A single tyrosine, set in a loop among glutamines, is the only aromatic residue in the site considered here on the Spore coat protein U domain-containing protein of Acinetobacter. The binder is an antibody Fv, numbered sequentially along each chain. All structures and binding effects are computed rather than measured.

Target sequence: MKKLFLFLSMLGISSVATAQYCSIDGFSSSELRLQSYQRSQAATSFNITCDKSYSILFNSQNLLSADGMSFVANGPDKLRTKLNLRGANNNLWGVPINQSAAQRQKYIIAVQLLDNPLNGFPAGTYTDQISVDIKF

Starting design: VH: QVQLQESGAGLVKPSETLSLTCGVAGGSISGHSNSWIRQPPGKGLEWIGEIDYGGGTNYNPSLKSRVTISVDTSKSQFSLKLSSVTAADTAVYYCAREEYYGDLFTYFDYWGQGTLVTVSS VL: DIQMTQSPSILSASVGDRVTITCRASQSIVEFLAWYQQKPGKAPTLVIYDFDKLKSGVPSRFSGTESGTEFTLTISSLQPDDFATYYCQQYATPPFTFGQGTKLEIK

Predicted complex (target, then binder):
């Protein structure tokens, strides 16, 4: 049995996101669960209300490239994933993105499993860690 | 204009294998995923599974043990086999194409006309 | 699997009415929901994707909204061509699943 998790966290962001001019309003789900088959997908969303411009950084511990290539891992065993982003001024991962002031700017984080987990991969728990950092 | 057309036997005996082919005309299957979806008479829709142009498959877990979907890119065709059928498998069977915009999330923008397959003794 | 629960099952209405059909997901599907129209003997046709985006050629009287896991299709002024069965479909997580359908009939 393969269990595929992506953990979503806003590391250091909850305290920054409650700063005097900006707030996060939306989902704070602790995980995205992929089902154990190729092209399995999962997504989450959140909103930012901010009365001034800010910088937002979408990252993954296993990130391979700025276009969102990543993987879920169980030790040395890796299943490739594609991370997708909507709502930002560009769709780059690992790179700070400047955002204008807005009410309820919606962001979507989505992941698709690219590899077939039934194709020679051992059973176990495969994970990745997604972080969102917001700087005001 | 892309067109999809289902073909195959309209009557299948219980315990045998249902076999259908979807032909794709008026466009390329390259870069697209294609699905089979069924609808029992007077009832709702059920996604059976999909295949990409490279042959990668994804099946509804409820049917996975009985389903095989395959593609023949040289003929612009993909097919469905559903083994060990019962009366519960009587339905209109549709092939459908997923819209491709570079997004990971997909909905069905082109559907075949559907073909009724009856499972009867 | 994500269950999609549509209501009502049958909706009777007159030309010119404003009608609303609801679809509830058993868990978050973010915004990845489509609405299909199906007329008797025909394949479904796409009306709305990403819960509120109209497919090209669909009249502006069709609209969609979202609140959490509840999605709504609205027809602001019903036309004769709109009497059909409507299905929602989630595409956030496979298996892709459909609502049970809402039959919109003439009163």
């Amino acid at each position: 049995m393969k269990k595929l998790f992506l953990f979503l966290s806003m590391l250091g962001i909850s305290s920054v996101a409650t700063a005097q001019y900006c707030s996060i309003d939306g989902f704070s789900s602790s995980e995205l669960r992929l089902q154990s088959y190729q092209r399995s997908q999962a997504a989450t969303s959140f909103n930012i209300t901010c009365d001034k411009s800010y910088s937002i950084l979408f990252n993954s511990q296993n990130l391979l490239s700025a276009d969102g290539m990543s993987f879920v891992a169980n030790g040395p065993d890796k299943l490739r994933t594609k991370l997708n982003l909507r709502g930002a001024n560009n769709n780059l991962w690992g790179v700070p993105i400047n955002q204008s002031a807005a009410q309820r700017q919606k962001y979507i984080i989505a992941v698709q499993l690219l590899d077939n987990p039934l194709n020679g991969f051992p059973a176990g728990t495969y994970t990745d860690q997604i972080s969102v950092d917001i700087k005001f | 204009q892309v067109q999809l057309q289902e073909s195959g036997a309209g009557l299948v005996k219980p315990s045998e294998t249902l076999s259908l082919t979807c032909g794709v005309a008026g466009g390329s299957i390259s870069g697209h995923s294609n699905s089979w979806i069924r609808q029992p008479p007077g009832k709702g829709l059920e996604w059976i599974g999909e295949i990409d142009y490279g042959g990668g498959t994804n099946y509804n877990p409820s049917l996975k043990s009985r389903v095989t979907i395959s593609v023949d890119t040289s003929k612009s065709q993909f097919s469905l086999k559903l083994s060990s059928v019962t009366a519960a498998d009587t339905a209109v069977y549709y092939c459908a194409r997923e819209e491709y915009y570079g997004d990971l999330f997909t909905y069905f923008d082109y559907w075949g006309q559907g073909t009724l397959v009856t499972v009867s003794s | 699997d994500i269950q999609m629960t549509q209501s009502p099952s049958i909706l009777s209405a007159s030309v010119g009415d404003r009608v609303t059909i609801t679809c509830r997901a058993s868990q978050s599907i973010v915004e990845f929901l489509a609405w299909y129209q199906q007329k008797p003997g025909k394949a479904p046709t796409l009306v709305i994707y990403d819960f509120d985006k109209l497919k090209s050629g669909v009249p502006s009287r069709f609209s969609g909204t979202e609140s959490g896991t509840e999605f709504t299709l609205t027809i602001s002024s019903l036309q004769p061509d709109d009497f059909a069965t409507y299905y929602c479909q989630q595409y956030a997580t496979p298996p892709f699943t459909f609502g049970q359908g809402t039959k919109l009939e003439i009163k």

## Light-chain Pro95Arg

Computationally, the binder carrying light-chain Pro95Arg compares favorably with the starting design and becomes the current lead. The starting design cannot be placed reliably on the target, whereas the variant rests this CDR-L3 arginine against target Tyr37. Arginine's flat guanidinium group suits an aromatic neighbor, although removing proline may also help by freeing the loop.

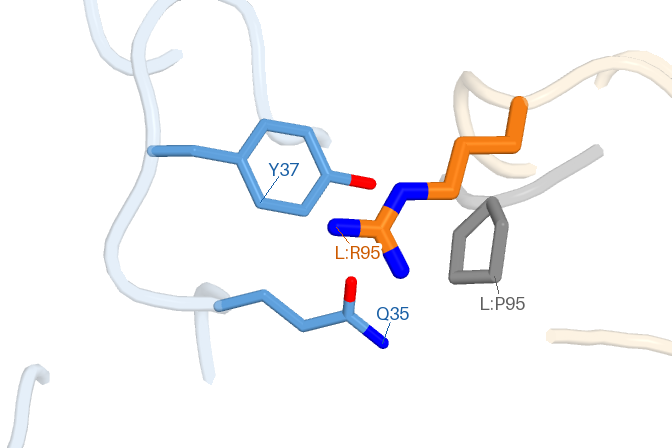
Light-chain Pro95Arg near target Gln35 and Tyr37, with the old side chain gray, the new one orange and target residues blue. Each close-up shows one of several predicted models, with close polar atoms joined by dashes; a bond that most other predictions lack is treated as absent in the text.

## Light-chain Thr93Arg

Per the model, light-chain Thr93Arg probably lowers affinity sharply, and it is set aside. The CDR-L3 threonine only grazes target Tyr37 and Gln41, yet with arginine no dependable binding mode emerges. The larger side chain may be hard to accommodate in this background, but there are no contacts to confirm it.

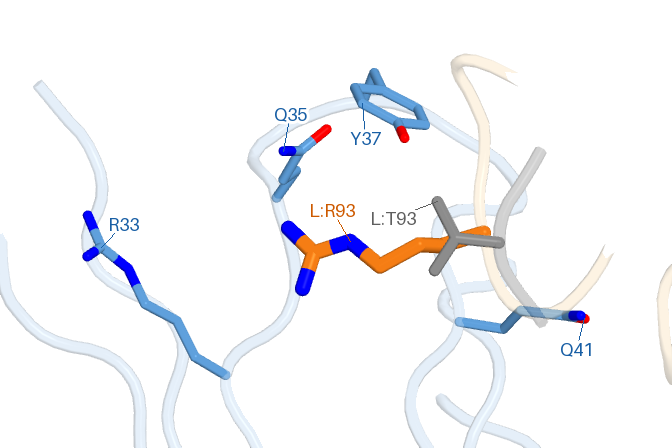
Light-chain Thr93Arg with target Arg33, Gln35, Tyr37 and Gln41.

## Heavy-chain Asp103Asn with light-chain mutations

After heavy-chain Asp103Asn and light-chain Phe32Leu, Asp50Glu and Ala92Ser, the modelled interface is plausibly far less stable, so the current lead stands. Beforehand, both aspartates form salt bridges with target Arg86, the phenylalanine lies against target Arg86 and Ile108, and the alanine backbone hydrogen-bonds to target Gln41. Afterwards, the binder's position is uncertain. Disturbing the acidic and aromatic surroundings of Arg86 is a likely cause, though no single mutation can be blamed.

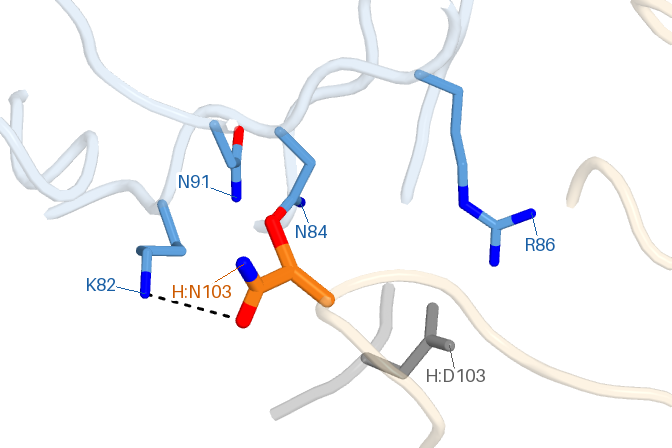
Heavy-chain Asp103Asn with target Lys82, Asn84, Arg86 and Asn91.

## Light-chain Pro94Ala

Light-chain Pro94Ala is predicted to strengthen binding and is carried forward. The proline contacts target Arg39 and Gln41, while alanine keeps only Gln41. The contacts do not explain the gain, which may come from a less constrained CDR-L3 backbone.

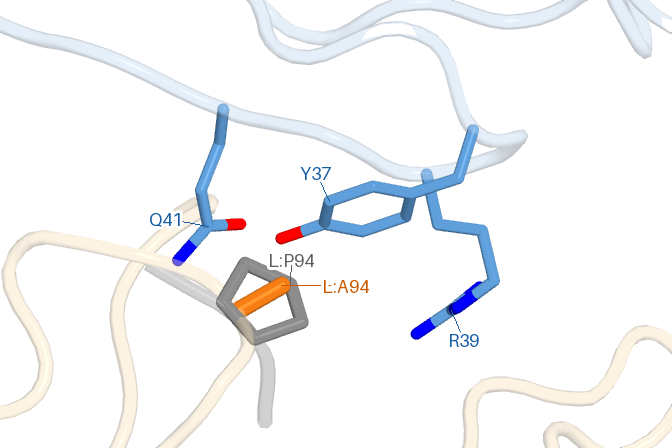
Light-chain Pro94Ala beside target Tyr37, Arg39 and Gln41.

## Heavy-chain Glu98Arg

With heavy-chain Glu98Arg, the binder is expected to rank above the current lead, which it replaces. Neither residue at this CDR-H3 position touches the target consistently, and heavy-chain Asn58 loses its packing against target Tyr37. Any benefit of the charge reversal is presumably indirect, perhaps acting through loop shape.

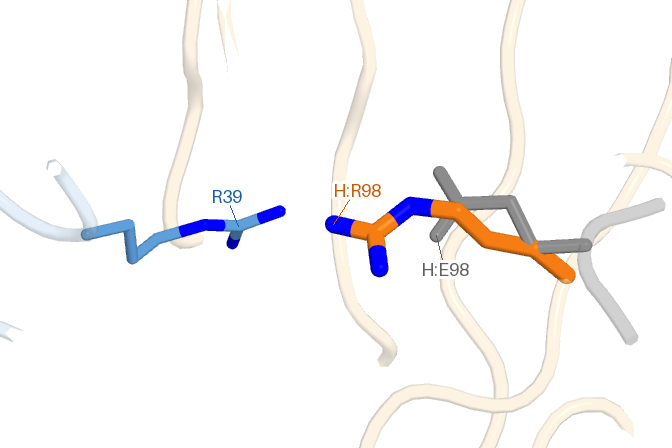
Heavy-chain Glu98Arg with target Arg39.

## Heavy-chain Gly56Ile

Next to the current lead, the heavy-chain Gly56Ile variant is predicted to bind better, and it is adopted. Glycine at this CDR-H2 position offers a backbone hydrogen bond to target Arg39. Isoleucine instead lies against target Gln38 and Arg39, and heavy-chain Tyr53 also comes to rest on that arginine. Long polar side chains have aliphatic stems, and covering them with a hydrophobic group may account for the gain.

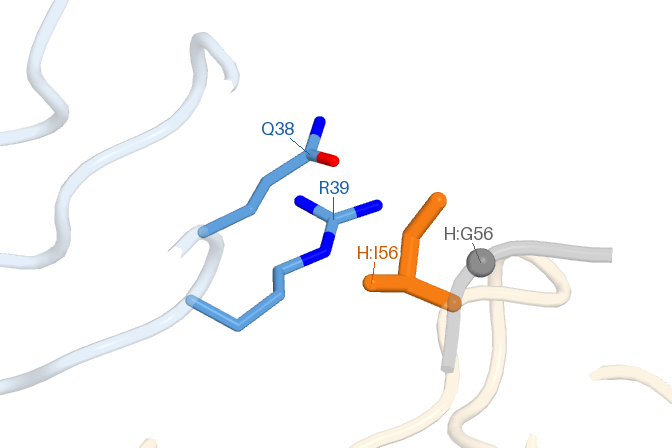
Heavy-chain Gly56Ile beside target Gln38 and Arg39.

## Heavy-chain Tyr100Phe

Computationally, the heavy-chain Tyr100Phe variant binds comparably to the current lead, which is retained. The CDR-H3 tyrosine has no persistent target contact, and phenylalanine merely brushes target Arg39 and Gln112, while heavy-chain Tyr53 stops packing against that arginine. The hydroxyl appears dispensable.

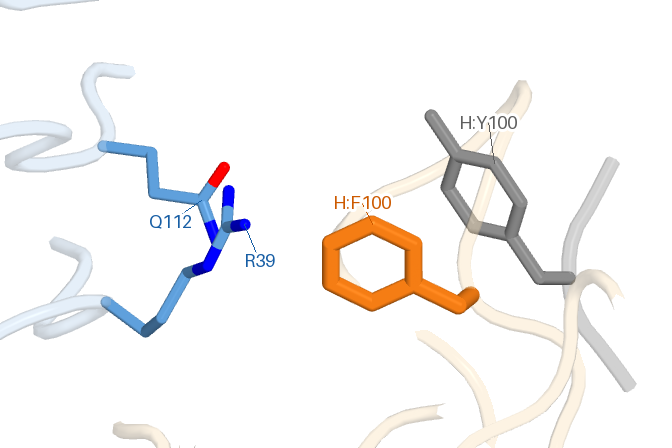
Heavy-chain Tyr100Phe with target Arg39 and Gln112.

## Mutations across CDR-H2, CDR-H3 and CDR-L3

Per the model, combining heavy-chain Asp52Glu and Leu104His with light-chain Ala94Gln and Arg95Ile probably lowers affinity, and none is kept. In the heavy chain, Glu52 preserves the salt bridge to target Arg39 but loses the packing, while His104 stays against target Gln112 and adds hydrogen bonds to it and, through its backbone, to target Gln41. In the light chain, Gln94 extends its contacts from target Gln41 to Tyr37 and Arg39, and Ile95 still meets target Tyr37. New polar contacts may fail to repay the cost of shedding water, but the responsible mutation cannot be identified.

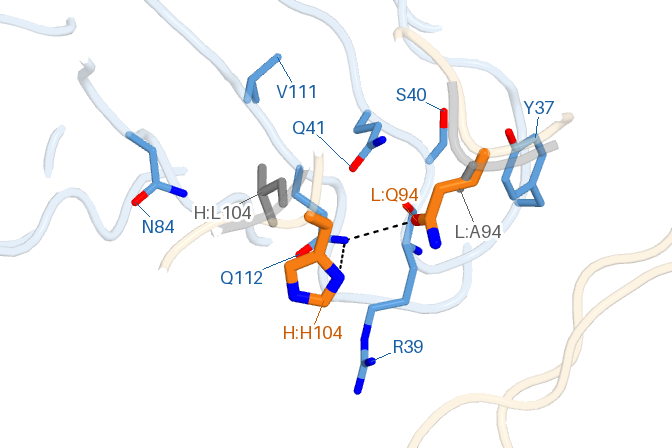
Heavy-chain Leu104His and light-chain Ala94Gln among target residues including Tyr37, Arg39, Gln41 and Gln112.

## Heavy-chain Phe105His

The modelled interface after heavy-chain Phe105His is plausibly less stable, so phenylalanine stays. Its ring, in CDR-H3, covers target Gln41, Ala43 and Ala110, and its backbone hydrogen-bonds to target Arg86. Histidine instead packs and hydrogen-bonds with target Arg39 and Gln41. Heavy-chain Asp103 switches its salt bridge from target Arg86 to Lys82, heavy-chain Leu104 leaves target Gln112, and light-chain Tyr91 loses its backbone bond to target Gln41. The more polar ring seems to abandon the alanines and shift the loop.

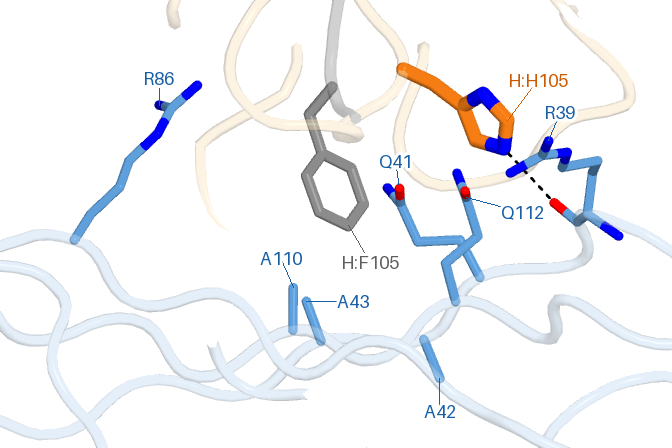
Heavy-chain Phe105His with target residues including Arg39, Gln41, Ala43, Arg86 and Ala110.

## Heavy-chain Asn58Ser

Heavy-chain Asn58Ser is predicted to leave binding much as it is and is not adopted. In the current lead, this CDR-H2 asparagine again lies against target Tyr37 and hydrogen-bonds to the backbone of target Gln38. Serine scarcely reaches the tyrosine. Heavy-chain Tyr53 loses its packing with target Arg39, while heavy-chain Leu104 gains contact with target Gln41, so the losses appear minor or compensated.

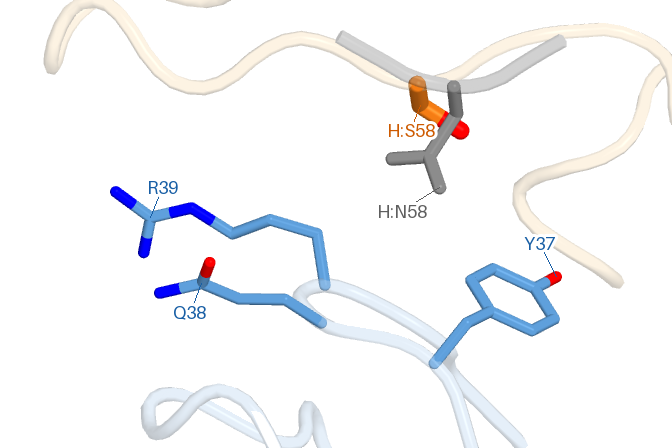
Heavy-chain Asn58Ser beside target Tyr37, Gln38 and Arg39.

## Heavy-chain Phe105Asn

With heavy-chain Phe105Asn, the binder is expected to rank below the current lead, and the mutation is dropped. Asparagine packs and hydrogen-bonds with target Gln41, giving up Ala43, Ala110 and Arg86. Heavy-chain Asp103 again trades target Arg86 for Lys82, light-chain Phe32 parts from target Arg86, and heavy-chain Leu104 from target Gln112. Hydrogen bonds seem a poor substitute for covering the nonpolar patch.

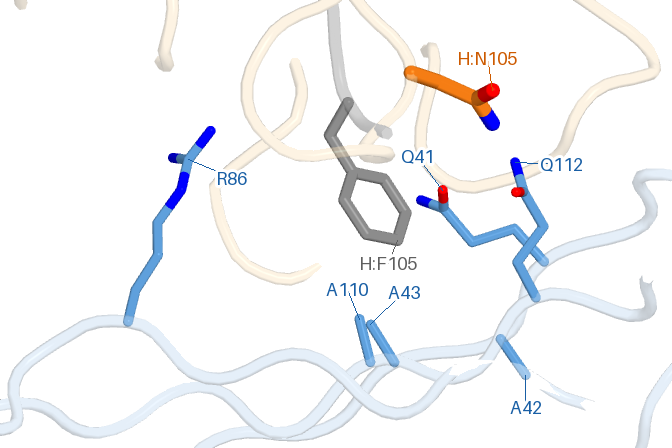
Heavy-chain Phe105Asn with target residues including Gln41, Ala43, Arg86 and Ala110.

## Heavy-chain Phe105Val

Next to the current lead, the heavy-chain Phe105Val variant is predicted to bind worse and is discarded. Of phenylalanine's target partners, valine retains only Gln41. Heavy-chain Asp103 once more moves from target Arg86 to Lys82, heavy-chain Leu104 shifts from target Gln112 to Arg86, and heavy-chain Tyr53 no longer rests on target Arg39. Hydrophobicity alone appears insufficient, since this short, branched side chain also leaves the alanines.

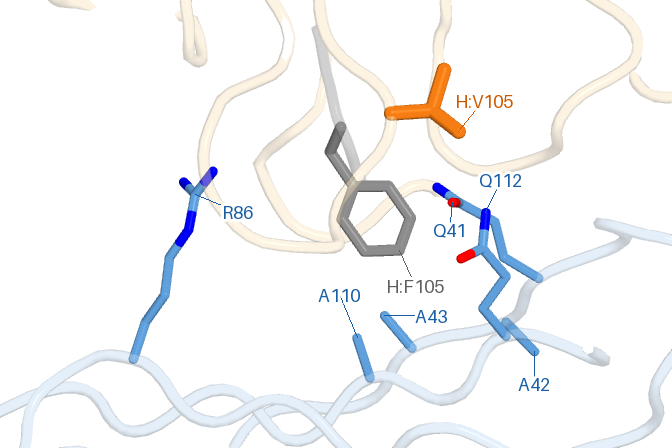
Heavy-chain Phe105Val with target residues including Gln41, Ala43, Arg86 and Ala110.

## Heavy-chain Tyr53Trp

Computationally, the binder carrying heavy-chain Tyr53Trp roughly matches the current lead and does not replace it. The CDR-H2 tyrosine hydrogen-bonds to target Arg39 and Gln112 and leans on the arginine, whereas tryptophan makes no lasting contact. Those interactions apparently contribute little net binding energy.

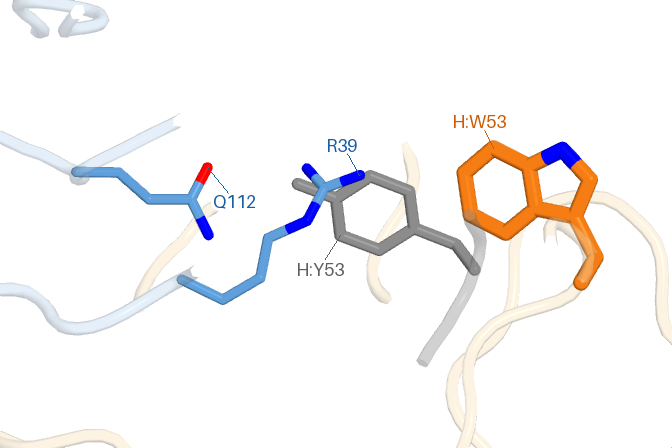
Heavy-chain Tyr53Trp with target Arg39 and Gln112.

## Heavy-chain Tyr53Gln

Per the model, heavy-chain Tyr53Gln probably does not alter affinity, and tyrosine is retained. Glutamine likewise gives up the contacts with target Arg39 and Gln112. That both a bulky aromatic and a flexible amide are tolerated suggests a permissive position.

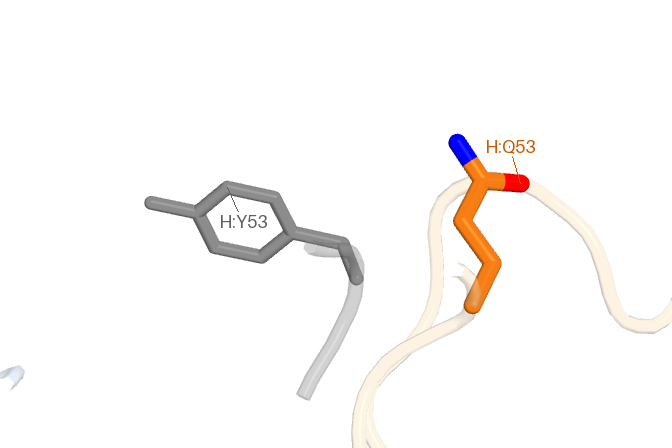
Heavy-chain Tyr53Gln, with the old binder laid onto the new pose and no target residue close enough to draw.

## Light-chain Val30Leu

The modelled interface after light-chain Val30Leu is plausibly as stable as before, leaving the current lead in place. In CDR-L1, valine touches target Ala43 and Ile108, while leucine touches target Ala43, Thr44 and Ser45. Target Arg39 gains polar interactions with heavy-chain Ser33, Glu50 and the Ile56 backbone but loses its packing with heavy-chain Tyr53. The exchanges seem to balance.

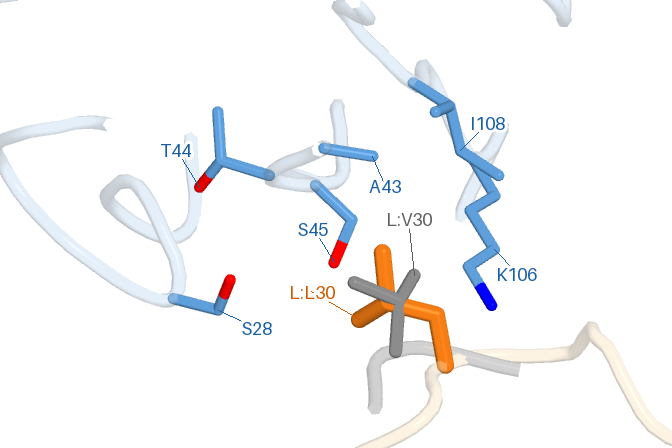
Light-chain Val30Leu near target residues including Ala43, Thr44, Ser45 and Ile108.

## Adjacent pairs in CDR-H3 and CDR-L3

Together, heavy-chain Leu104Phe and Phe105Leu and light-chain Ala92Val and Thr93Arg are predicted to strengthen binding, and all are carried forward. Where heavy-chain Leu104 meets only target Gln112, phenylalanine spreads across target Gln41, Asn84, Ala110, Val111 and Gln112. Heavy-chain Leu105 loses the former ring's packing but keeps the backbone bond to target Arg86. The neighboring ring may thus take over part of the aromatic role, a compensation absent from the histidine, asparagine and valine variants.

Light-chain Val92, like alanine, only skims target Gln41 and Ala42, now also reaching Ala43. Light-chain Arg93 replaces threonine's glancing contacts with hydrogen bonds to the backbone of target Arg33 and Gln41 and packing against target Gln35. A mutation that is strongly unfavorable in an earlier background is accommodated here, though this variant cannot apportion the credit.

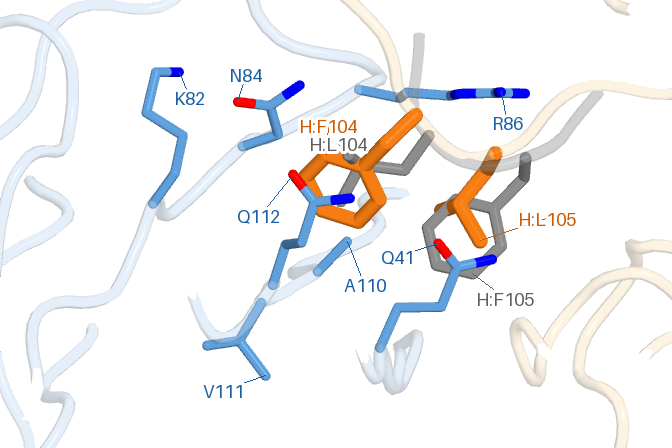
Heavy-chain Leu104Phe and Phe105Leu among target residues including Gln41, Asn84, Arg86, Ala110, Val111 and Gln112.

## Light-chain Arg93Thr

With the reversion light-chain Arg93Thr, the binder is expected to rank alongside the current lead, which keeps its arginine. Threonine forfeits the bonds to the target backbone and the contact with target Gln35, and only grazes target Gln41. The arginine therefore appears unnecessary for the preceding gain, which probably arises among the other three mutations.

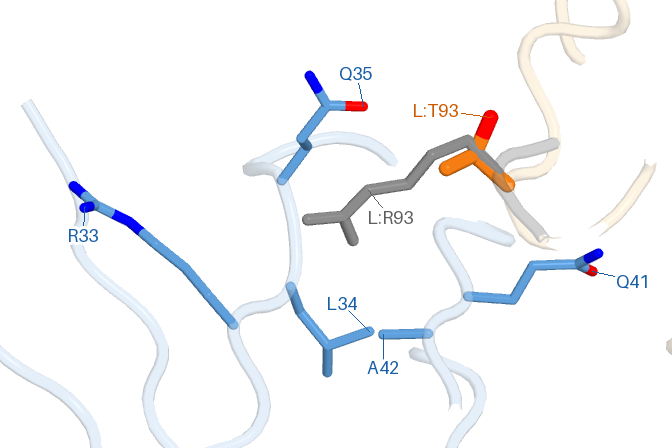
Light-chain Arg93Thr with target Arg33, Leu34, Gln35, Gln41 and Ala42.

## The resulting design and the target's preferences

The best design overall carries heavy-chain Gly56Ile, Glu98Arg, Leu104Phe and Phe105Leu, with light-chain Ala92Val, Thr93Arg, Pro94Ala and Pro95Arg. It is predicted to bind far better than the starting design, through a confidently modelled interface.

Final design: VH: QVQLQESGAGLVKPSETLSLTCGVAGGSISGHSNSWIRQPPGKGLEWIGEIDYGGITNYNPSLKSRVTISVDTSKSQFSLKLSSVTAADTAVYYCARREYYGDFLTYFDYWGQGTLVTVSS VL: DIQMTQSPSILSASVGDRVTITCRASQSIVEFLAWYQQKPGKAPTLVIYDFDKLKSGVPSRFSGTESGTEFTLTISSLQPDDFATYYCQQYVRARFTFGQGTKLEIK

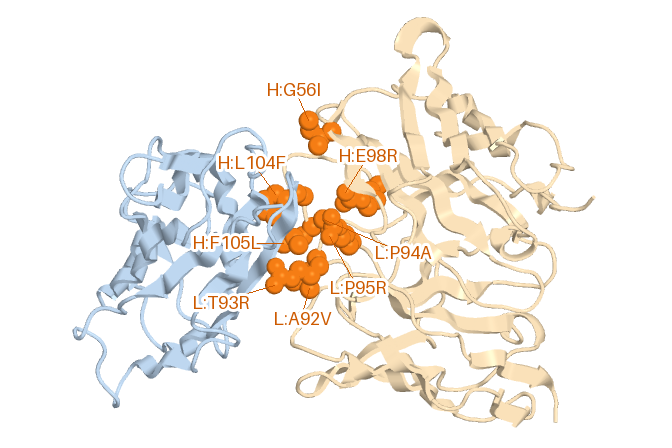
The whole final complex, with the target pale blue, the binder pale orange and side chains that differ from the start as orange spheres.

The predictions favor a binder that surrounds target Arg86 with acidic and aromatic groups: heavy-chain Asp103 and light-chain Glu31 and Asp50 supply salt bridges, light-chain Phe32 supplies packing, and heavy-chain residue 105 a backbone hydrogen bond. They also favor a phenylalanine over target Gln41 and Ala110, presented from heavy-chain position 105 or, in the best combination, from 104 with leucine beside it.

Along target Tyr37 to Gln41, the preferred residues are a hydrophobic isoleucine at heavy-chain 56, and alanine and arginine in place of the prolines at light-chain 94 and 95, while heavy-chain Asp52 pairs with target Arg39. Arginine is also preferred at heavy-chain 98, despite lacking a steady contact. Heavy-chain positions 53, 58 and 100 and light-chain position 30 tolerate the substitutions tried, whereas tolerance of arginine at light-chain 93 depends on the background. The predictions disfavor changing several partners of target Arg86 at once, or exchanging the CDR-H3 phenylalanine for a polar or small residue without a neighboring ring to take its place.